The target was ywqN, an NAD(P)H-dependent FMN-containing oxidoreductase from Gammaproteobacteria.

Target sequence (possibly one domain of the protein): MGVTPMNKVIIFGSSRSFGNTRKVVDEILGHSGIELIDLNEFNIGLFDYEYRNRNDDFIPLIEKLIAYDTWIIATPVYWYSMSTQHKIFFDRFSDLLKIRKDLGRKLRSKKLFVIASFQSSYPRGFEDIFEQICEYIGMEYLGSSFFYSGIENAEFLQNNILHVEKMKLDILS

Starting minibinder, 76 residues: GAEMMRRVSNLLEEIMHAVYNGEATPEVLREFIAETKAKMREIEAIGEKSERDKKAYKLAQIILNYLEKALEEVLQ

Structure prediction before any mutation:
Amino acid sequence: MGVTPMNKVIIFGSSRSFGNTRKVVDEILGHSGIELIDLNEFNIGLFDYEYRNRNDDFIPLIEKLIAYDTWIIATPVYWYSMSTQHKIFFDRFSDLLKIRKDLGRKLRSKKLFVIASFQSSYPRGFEDIFEQICEYIGMEYLGSSFFYSGIENAEFLQNNILHVEKMKLDILS
Amino acid sequence: GAEMMRRVSNLLEEIMHAVYNGEATPEVLREFIAETKAKMREIEAIGEKSERDKKAYKLAQIILNYLEKALEEVLQ
């Protein structure tokens, strides 16, 4: 039984909304019908222990995201880890463990997949971060697809051909 | 089931790294071809294949086709 793309959402976060990571998502997944949410379009403040940002865009975004069974994190690799935008997003999961536990419980059994772009070598421990997050909150980590991003536009897809094909297998099939 | 997909993905990364660095000589490509075929045989030997095992096999097929074409081009 195949997983259909209708229940998937892309959670995109990057310092550049239209950089190489976005190009891969648009060129490969742009005709799939999978919705994309760009974290830069949301006012999501930093986590703090007094939950001063509780009324920003984070909770409304989570309320939208819980409708999807599979969350696809699309991020460049910044300093061996996820984008700043995603880091803020995940830090705010603390809200879901304390002040909105009802929403936190709705994350259980959801699936998480990662699309990551890198410029040099595979960052050791990158996937372990997502595996640990998923384990703690009750989501199922499905894996990651990585692609090399540091090549001029004209040859970008050719120089990442195997990464592109792997991503298609992980997401579209 | 994640183990075979991880192992094939690691092979993919090694191949792309060699190609990016200009290190994909005919000898290196032949070694990658042999390694890819060996992983395909390992997956074929799995009794009840998970969906990730099936995806790993498909990915290995794609890698093999890429490598065989790349070898032909380098030898010409």

All structures and binding changes described here were computed, with each variant judged by its predicted interface rather than by measurement.

## S9D, L12N and R52S

Three replacements were made in the starting binder: S9D, L12N and R52S. The predicted outcome was a steep decline in binding, and the starting design remained the current lead.

In the binder's first helix, Leu12 had rested against target residues Leu162, His163 and Lys166, with Ser9 also touching Lys166. Arg52, in the third helix, had no consistent partner. The variant could not be placed reliably on the target, so its contacts were unknown. Asparagine is a poor substitute for leucine beside a hydrocarbon surface, because its amide gives up water without finding new hydrogen bonds. L12N was therefore a plausible cause, although the three effects could not be separated.

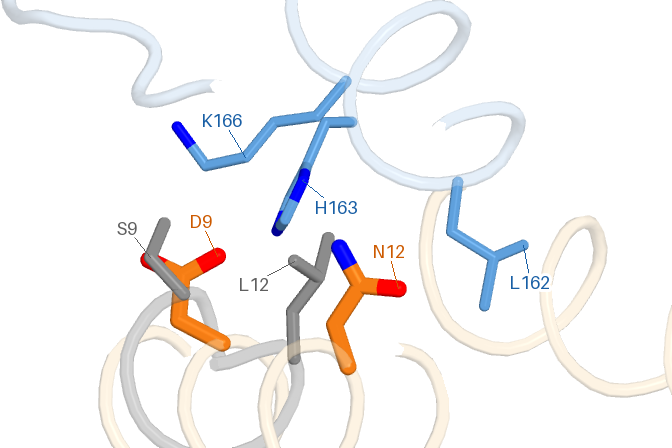
L12N and S9D near target Leu162, His163 and Lys166, with old side chains in gray, new ones in orange and target residues in blue. Dashes in these pictures mark polar contacts in a single prediction; some don't hold up in repeat predictions, and the text doesn't count them.

## L12M, Y20A and L59E

The variant carrying L12M, Y20A and L59E behaved in the prediction as a severely compromised binder, and it was set aside.

Again no dependable complex emerged. In the current lead, binder Tyr20 lay against target Tyr148, and binder Leu59 against target Lys166 and Leu169. Alanine removed the ring at position 20, glutamate brought a charge to a leucine contact, and methionine kept position 12 nonpolar while changing its shape. Any of these might have contributed to the loss.

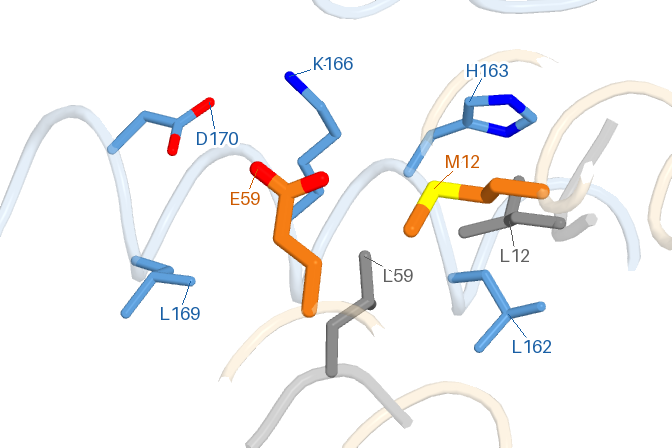
L12M and L59E beside target Leu162, His163, Lys166, Leu169 and Asp170.

## M16Q, K55E and I62T

Set against the current lead, the M16Q, K55E and I62T variant was predicted to bind far more weakly, and none of its replacements was kept.

Binder Met16 had covered target Leu162 and His163, and binder Ile62 had leaned on target Glu165. Binder Lys55 only grazed Leu169 and Ser173 of the target. The variant made two nonpolar contact residues more polar and reversed a peripheral charge. Loss of hydrophobic contact was a reasonable explanation, but the model found no trustworthy arrangement in which to check it.

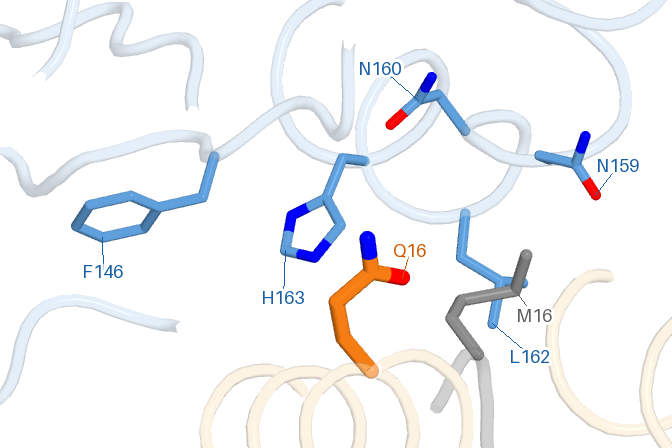
M16Q among target Phe146, Asn159, Asn160, Leu162 and His163.

## M5N, L59S and V74A

With M5N, L59S and V74A, modelled binding stayed about where it was, and the current lead was retained.

The binder nevertheless shifted on the target. Its Met5 had touched target Lys166, whereas Asn5 hydrogen-bonded to Ser173. Its Ser59 kept the contact with Leu169, gave up Lys166 and formed a hydrogen bond to Glu165. Position 74 made no regular contact in either form.

Elsewhere, binder Val8 and Ser9 reached Leu169, and Ser9 hydrogen-bonded to Lys166. In exchange, binder Leu12 lost its contact with His163, Glu13 lost its hydrogen bond to that residue, and Tyr20 left Tyr148. The gains and losses apparently balanced, showing that similar outcomes can conceal different interfaces.

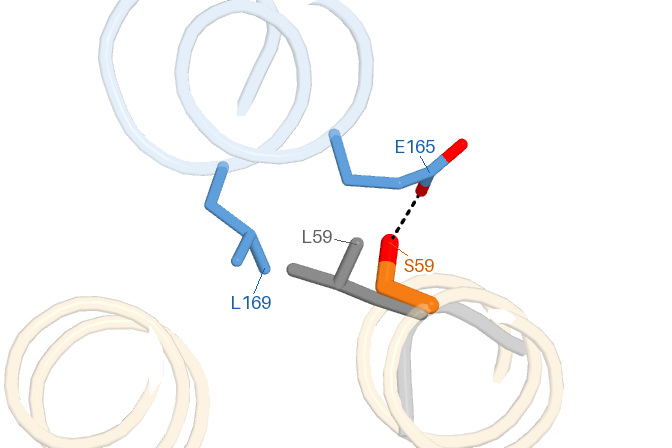
L59S near target Glu165 and Leu169, with the old binder superimposed on the new pose.

## R52H

For the R52H variant, the computed verdict was a roughly equivalent binder, so Arg52 stayed.

Neither arginine nor histidine engaged the target consistently from this position in the binder's third helix. Exchanging a long cation for a shorter, mostly neutral ring probably mattered little because this design had no interaction there to lose.

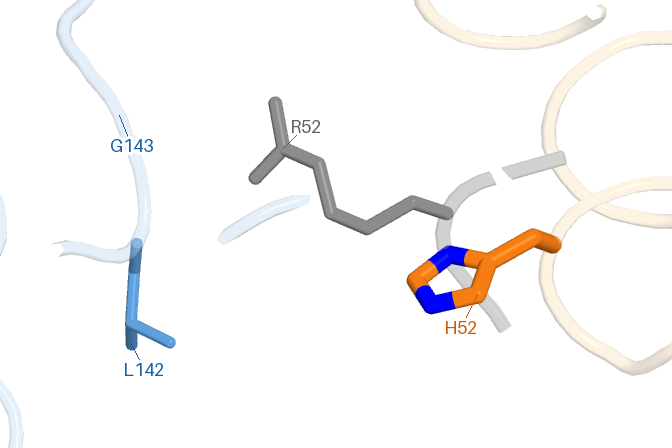
R52H near target Leu142 and Gly143.

## E13N

A single replacement, E13N, was made in the binder's first helix. The predicted outcome was essentially no change, and it was not adopted.

Glu13 had lain against target His163 and formed a hydrogen bond with it. The shorter, neutral Asn13 touched target Tyr122 instead, while binder Arg6 gained salt bridges to target Asp128 and Glu131. Either the hydrogen bond to His163 was worth little or the new interactions made up for it.

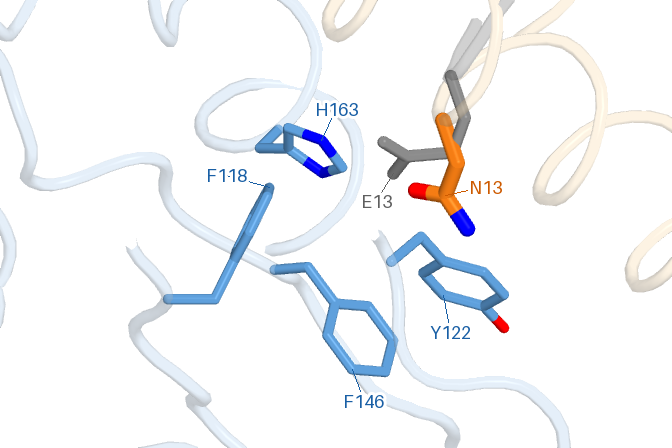
E13N among target Phe118, Tyr122, Phe146 and His163.

## M5D, E13Y and Y20F

The variant combining M5D, E13Y and Y20F behaved as an improved binder in the model and became the current lead.

Binder Tyr13 contacted the target's Tyr122, Phe146 and His163, and hydrogen-bonded to the backbone of Ser144. Tyrosine suited this site chemically, offering a broad face to aromatic neighbours and a hydroxyl for polar groups. Binder Phe20 preserved the contact with Tyr148 without the hydroxyl of tyrosine. Asp5 gave up the methionine's contact with Lys166 and only brushed target Leu142. Position 13 showed the most conspicuous change, but the gain could be credited only to the three replacements together.

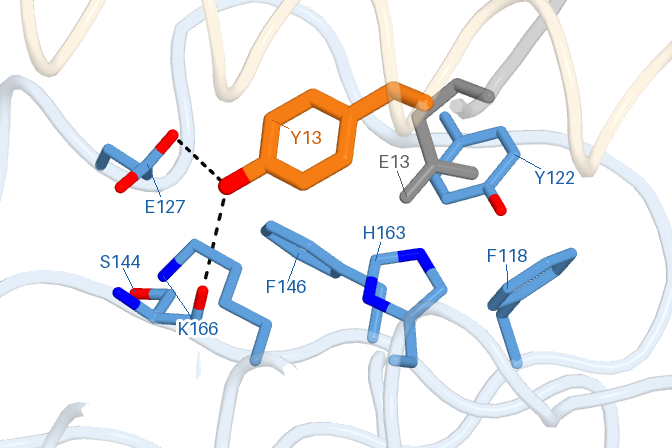
E13Y with target Phe118, Tyr122, Ser144, Phe146 and His163 among its surroundings.

## R6I, F20E and Y66H

Compared with the new current lead, the R6I, F20E and Y66H variant was expected to bind much more weakly, and it was discarded.

No credible bound structure was obtained. Binder Phe20 had met target Tyr148, and binder Tyr66 had covered target Ile161 and Leu162, while Arg6 made only marginal contact with Glu131. The replacements put a carboxylate opposite an aromatic ring, set a smaller and more polar ring against aliphatic side chains, and removed a positive charge near an acidic residue. Each was a potential liability, and their shares were unresolved.

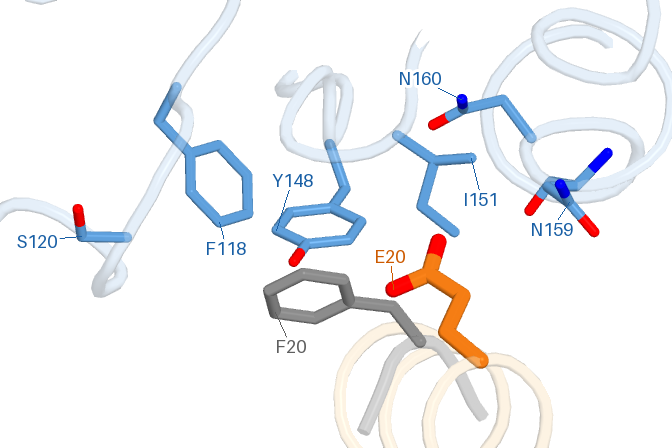
F20E near target Phe118, Ser120, Tyr148 and Asn159.

## Y13R

When it came to Y13R, predicted binding held roughly steady, and the current lead kept its tyrosine.

Binder Arg13 retained the contact with target Tyr122 but lost those with Phe146 and His163, along with the hydrogen bond to the Ser144 backbone. Arginine's flat guanidinium group can lie against aromatic rings, which may have allowed it to stand in for tyrosine. The result also cautioned against attributing the earlier improvement to the many partners of Tyr13, since most could be lost at no evident cost.

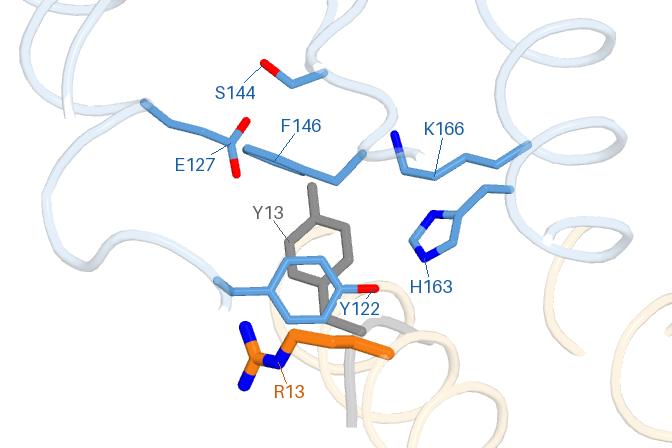
Y13R near target Tyr122, Ser144, Phe146 and His163.

## F20M

The verdict on F20M was an improved binder by prediction, and this variant took over as the current lead.

Because the replacement was made alone, the gain belonged to position 20. Both phenylalanine and methionine contacted target Tyr148, so the contacts themselves did not explain the difference. A flexible chain with a polarizable sulfur may have fitted the tyrosine ring better than a rigid phenyl group did.

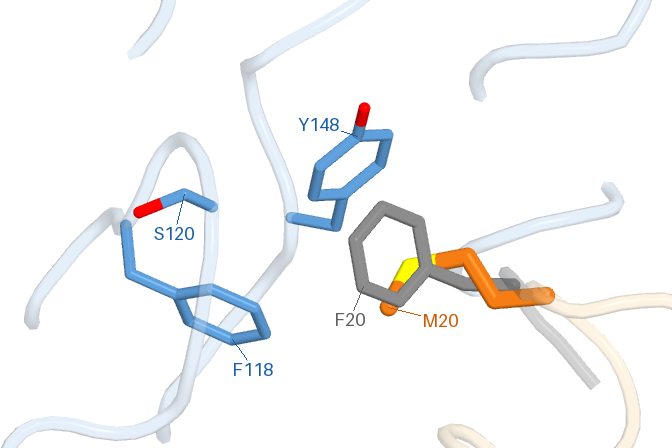
F20M beside target Phe118, Ser120 and Tyr148.

## K58R

The replacement K58R was made in the binder's third helix. The computed outcome was no appreciable change, and Lys58 was retained.

Both residues rested against target Leu169. Lysine and arginine each carry a positive charge at the end of a hydrocarbon stem, and that shared stem was probably all the leucine needed.

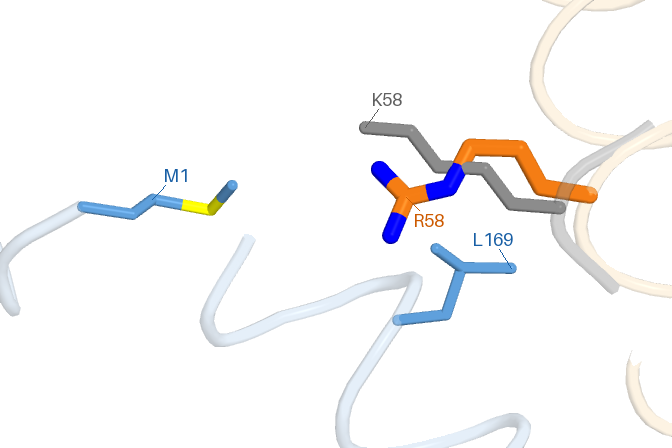
K58R with target Met1 and Leu169.

## N10E, L12I and L59T

The N10E, L12I and L59T variant behaved as a better binder in the prediction, and all three replacements passed into the current lead.

Binder Asn10 had lacked a regular partner, whereas Glu10 reached target Tyr122. Ile12 preserved the leucine's contacts with Leu162, His163 and Lys166, keeping a branched hydrocarbon on that patch. The smaller Thr59 still touched Lys166 but no longer met Leu169.

The effects spread to unchanged binder residues. Asp5 formed a salt bridge with target Lys166, though it also came close to the like charges of Glu127 and Asp170, and Tyr13 lost contact with Phe146 and His163. The benefit may have come from a small overall readjustment, and no single replacement could claim it.

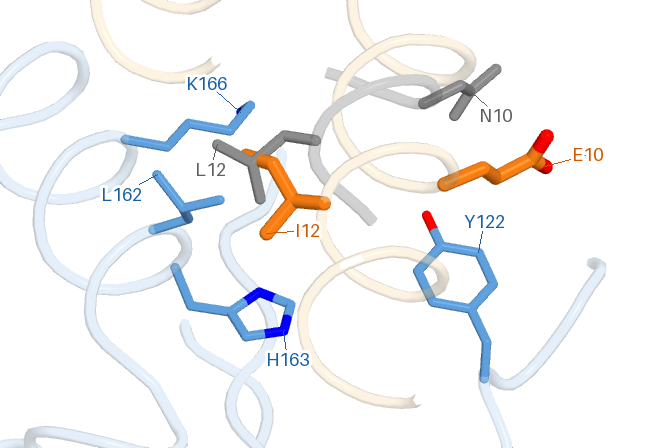
L12I and N10E with target Tyr122, Leu162, His163 and Lys166.

## M16E, R52Q and I63T

Relative to the current lead, the M16E, R52Q and I63T variant was predicted to bind more weakly, and it was not carried forward.

Binder Met16 had by now come to lie along target Asn160, Ile161, Leu162 and His163. Glu16 still touched Asn160 and Leu162, and it hydrogen-bonded to His163 and to the backbone of Ile161 and Leu162. Gln52 preserved the contact and backbone hydrogen bond that Arg52 had acquired with target Leu142. Thr63 scarcely reached Leu162, which Ile63 had met directly.

Other binder contacts also lapsed: Tyr13 with Ser121, Ile15 with Leu162, and Tyr66 with Ile161. The variant appeared to have traded nonpolar coverage for hydrogen bonds on unfavorable terms.

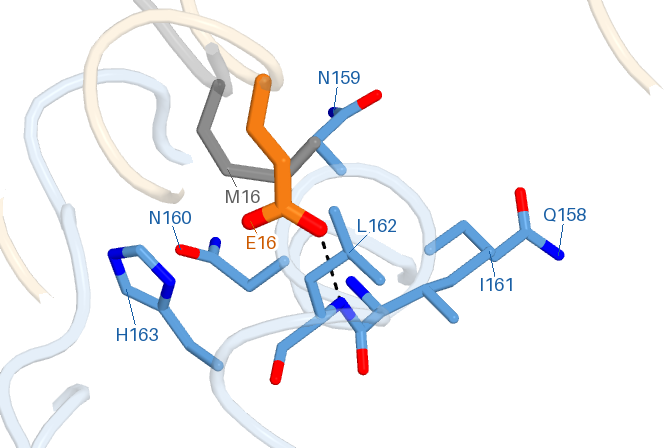
M16E, from the triple variant, beside target Asn160, Ile161, Leu162 and His163.

## M16E

With M16E as the only replacement, modelled binding got worse, and Met16 remained in the current lead.

Binder Glu16 made the same hydrogen bonds to target His163 and the backbone of Ile161 and Leu162, and binder Tyr13 again lost Ser121. This replacement was thus sufficient to cause a decline without R52Q or I63T. A carboxylate pays heavily to shed water, and the new bonds probably failed to repay both that cost and the loss of methionine's nonpolar surface. The same preference would fit the earlier variant containing M16Q.

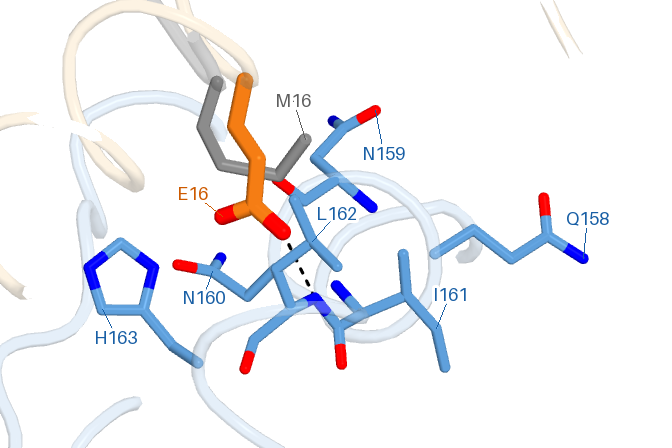
The single replacement M16E beside target Asn160, Ile161, Leu162 and His163.

## A2V

For A2V, the predicted verdict was an improved binder, and the replacement entered the current lead.

Near the start of the binder's first helix, Ala2 had only skimmed target Glu131. Val2 settled against both Glu131 and Tyr141. Its extra methyl groups probably filled space at the edge of the interface, adding nonpolar contact without burying a charge.

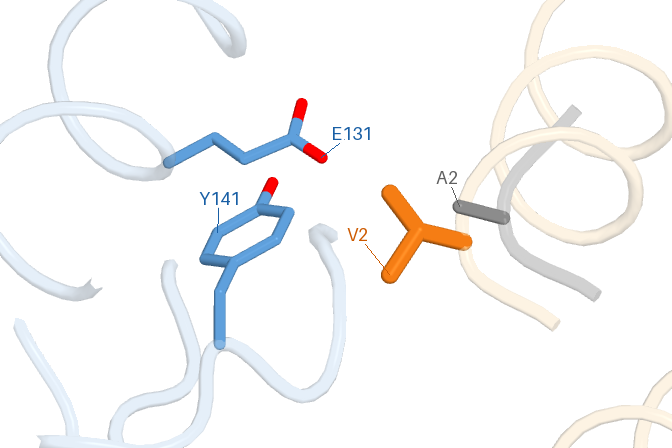
A2V next to target Glu131 and Tyr141.

## The final design

The best design overall had this sequence: GVEMDRRVSELIYEIMHAVMNGEATPEVLREFIAETKAKMREIEAIGEKSERDKKAYKTAQIILNYLEKALEEVLQ

It differed from the start by A2V, M5D, N10E, L12I, E13Y, Y20M and L59T. Its predicted binding was far better than that of the starting design, and its interface was modelled with confidence.

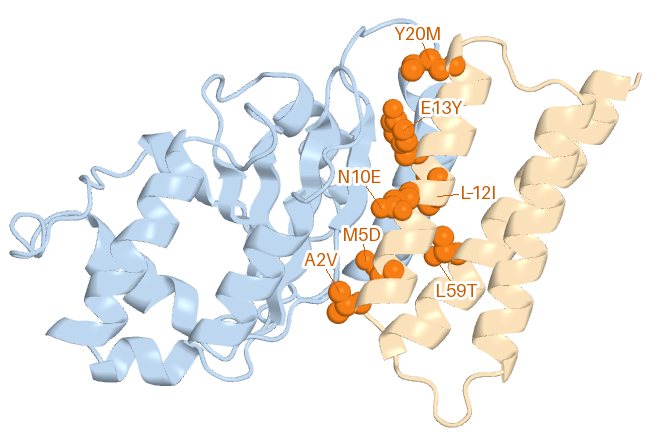
The final complex, with the target in pale blue, the binder in pale orange and side chains that differ from the start as orange spheres.

## What the predictions favored

The predictions favored nonpolar coverage of the target helix around Leu162. Binder Ile12, Ile15, Met16, Ile63 and Tyr66 converged on that residue, while Lys58, Thr59 and Ile62 continued the contact across target Glu165, Lys166 and Leu169. The clearest preferences, each established by a single replacement, were methionine over glutamate at position 16, methionine over phenylalanine at position 20 opposite Tyr148, and valine over alanine at position 2 opposite Tyr141.

The periphery was more accommodating. Position 13 accepted tyrosine or arginine beside target Tyr122, position 58 accepted lysine or arginine, and position 59 could be small and polar. In the final model, binder Asp5, Arg6 and Arg52 formed salt bridges with target Lys166, the acidic group of Glu127, Asp128 and Glu131, and Glu140, respectively, although their individual worth was not established.

The predictions argued most directly against a carboxylate at position 16, even one that made hydrogen bonds. Less certainly, because the replacements came in groups, they also disfavored asparagine at position 12, alanine or glutamate at position 20, and smaller, more polar side chains at positions 62, 63 and 66.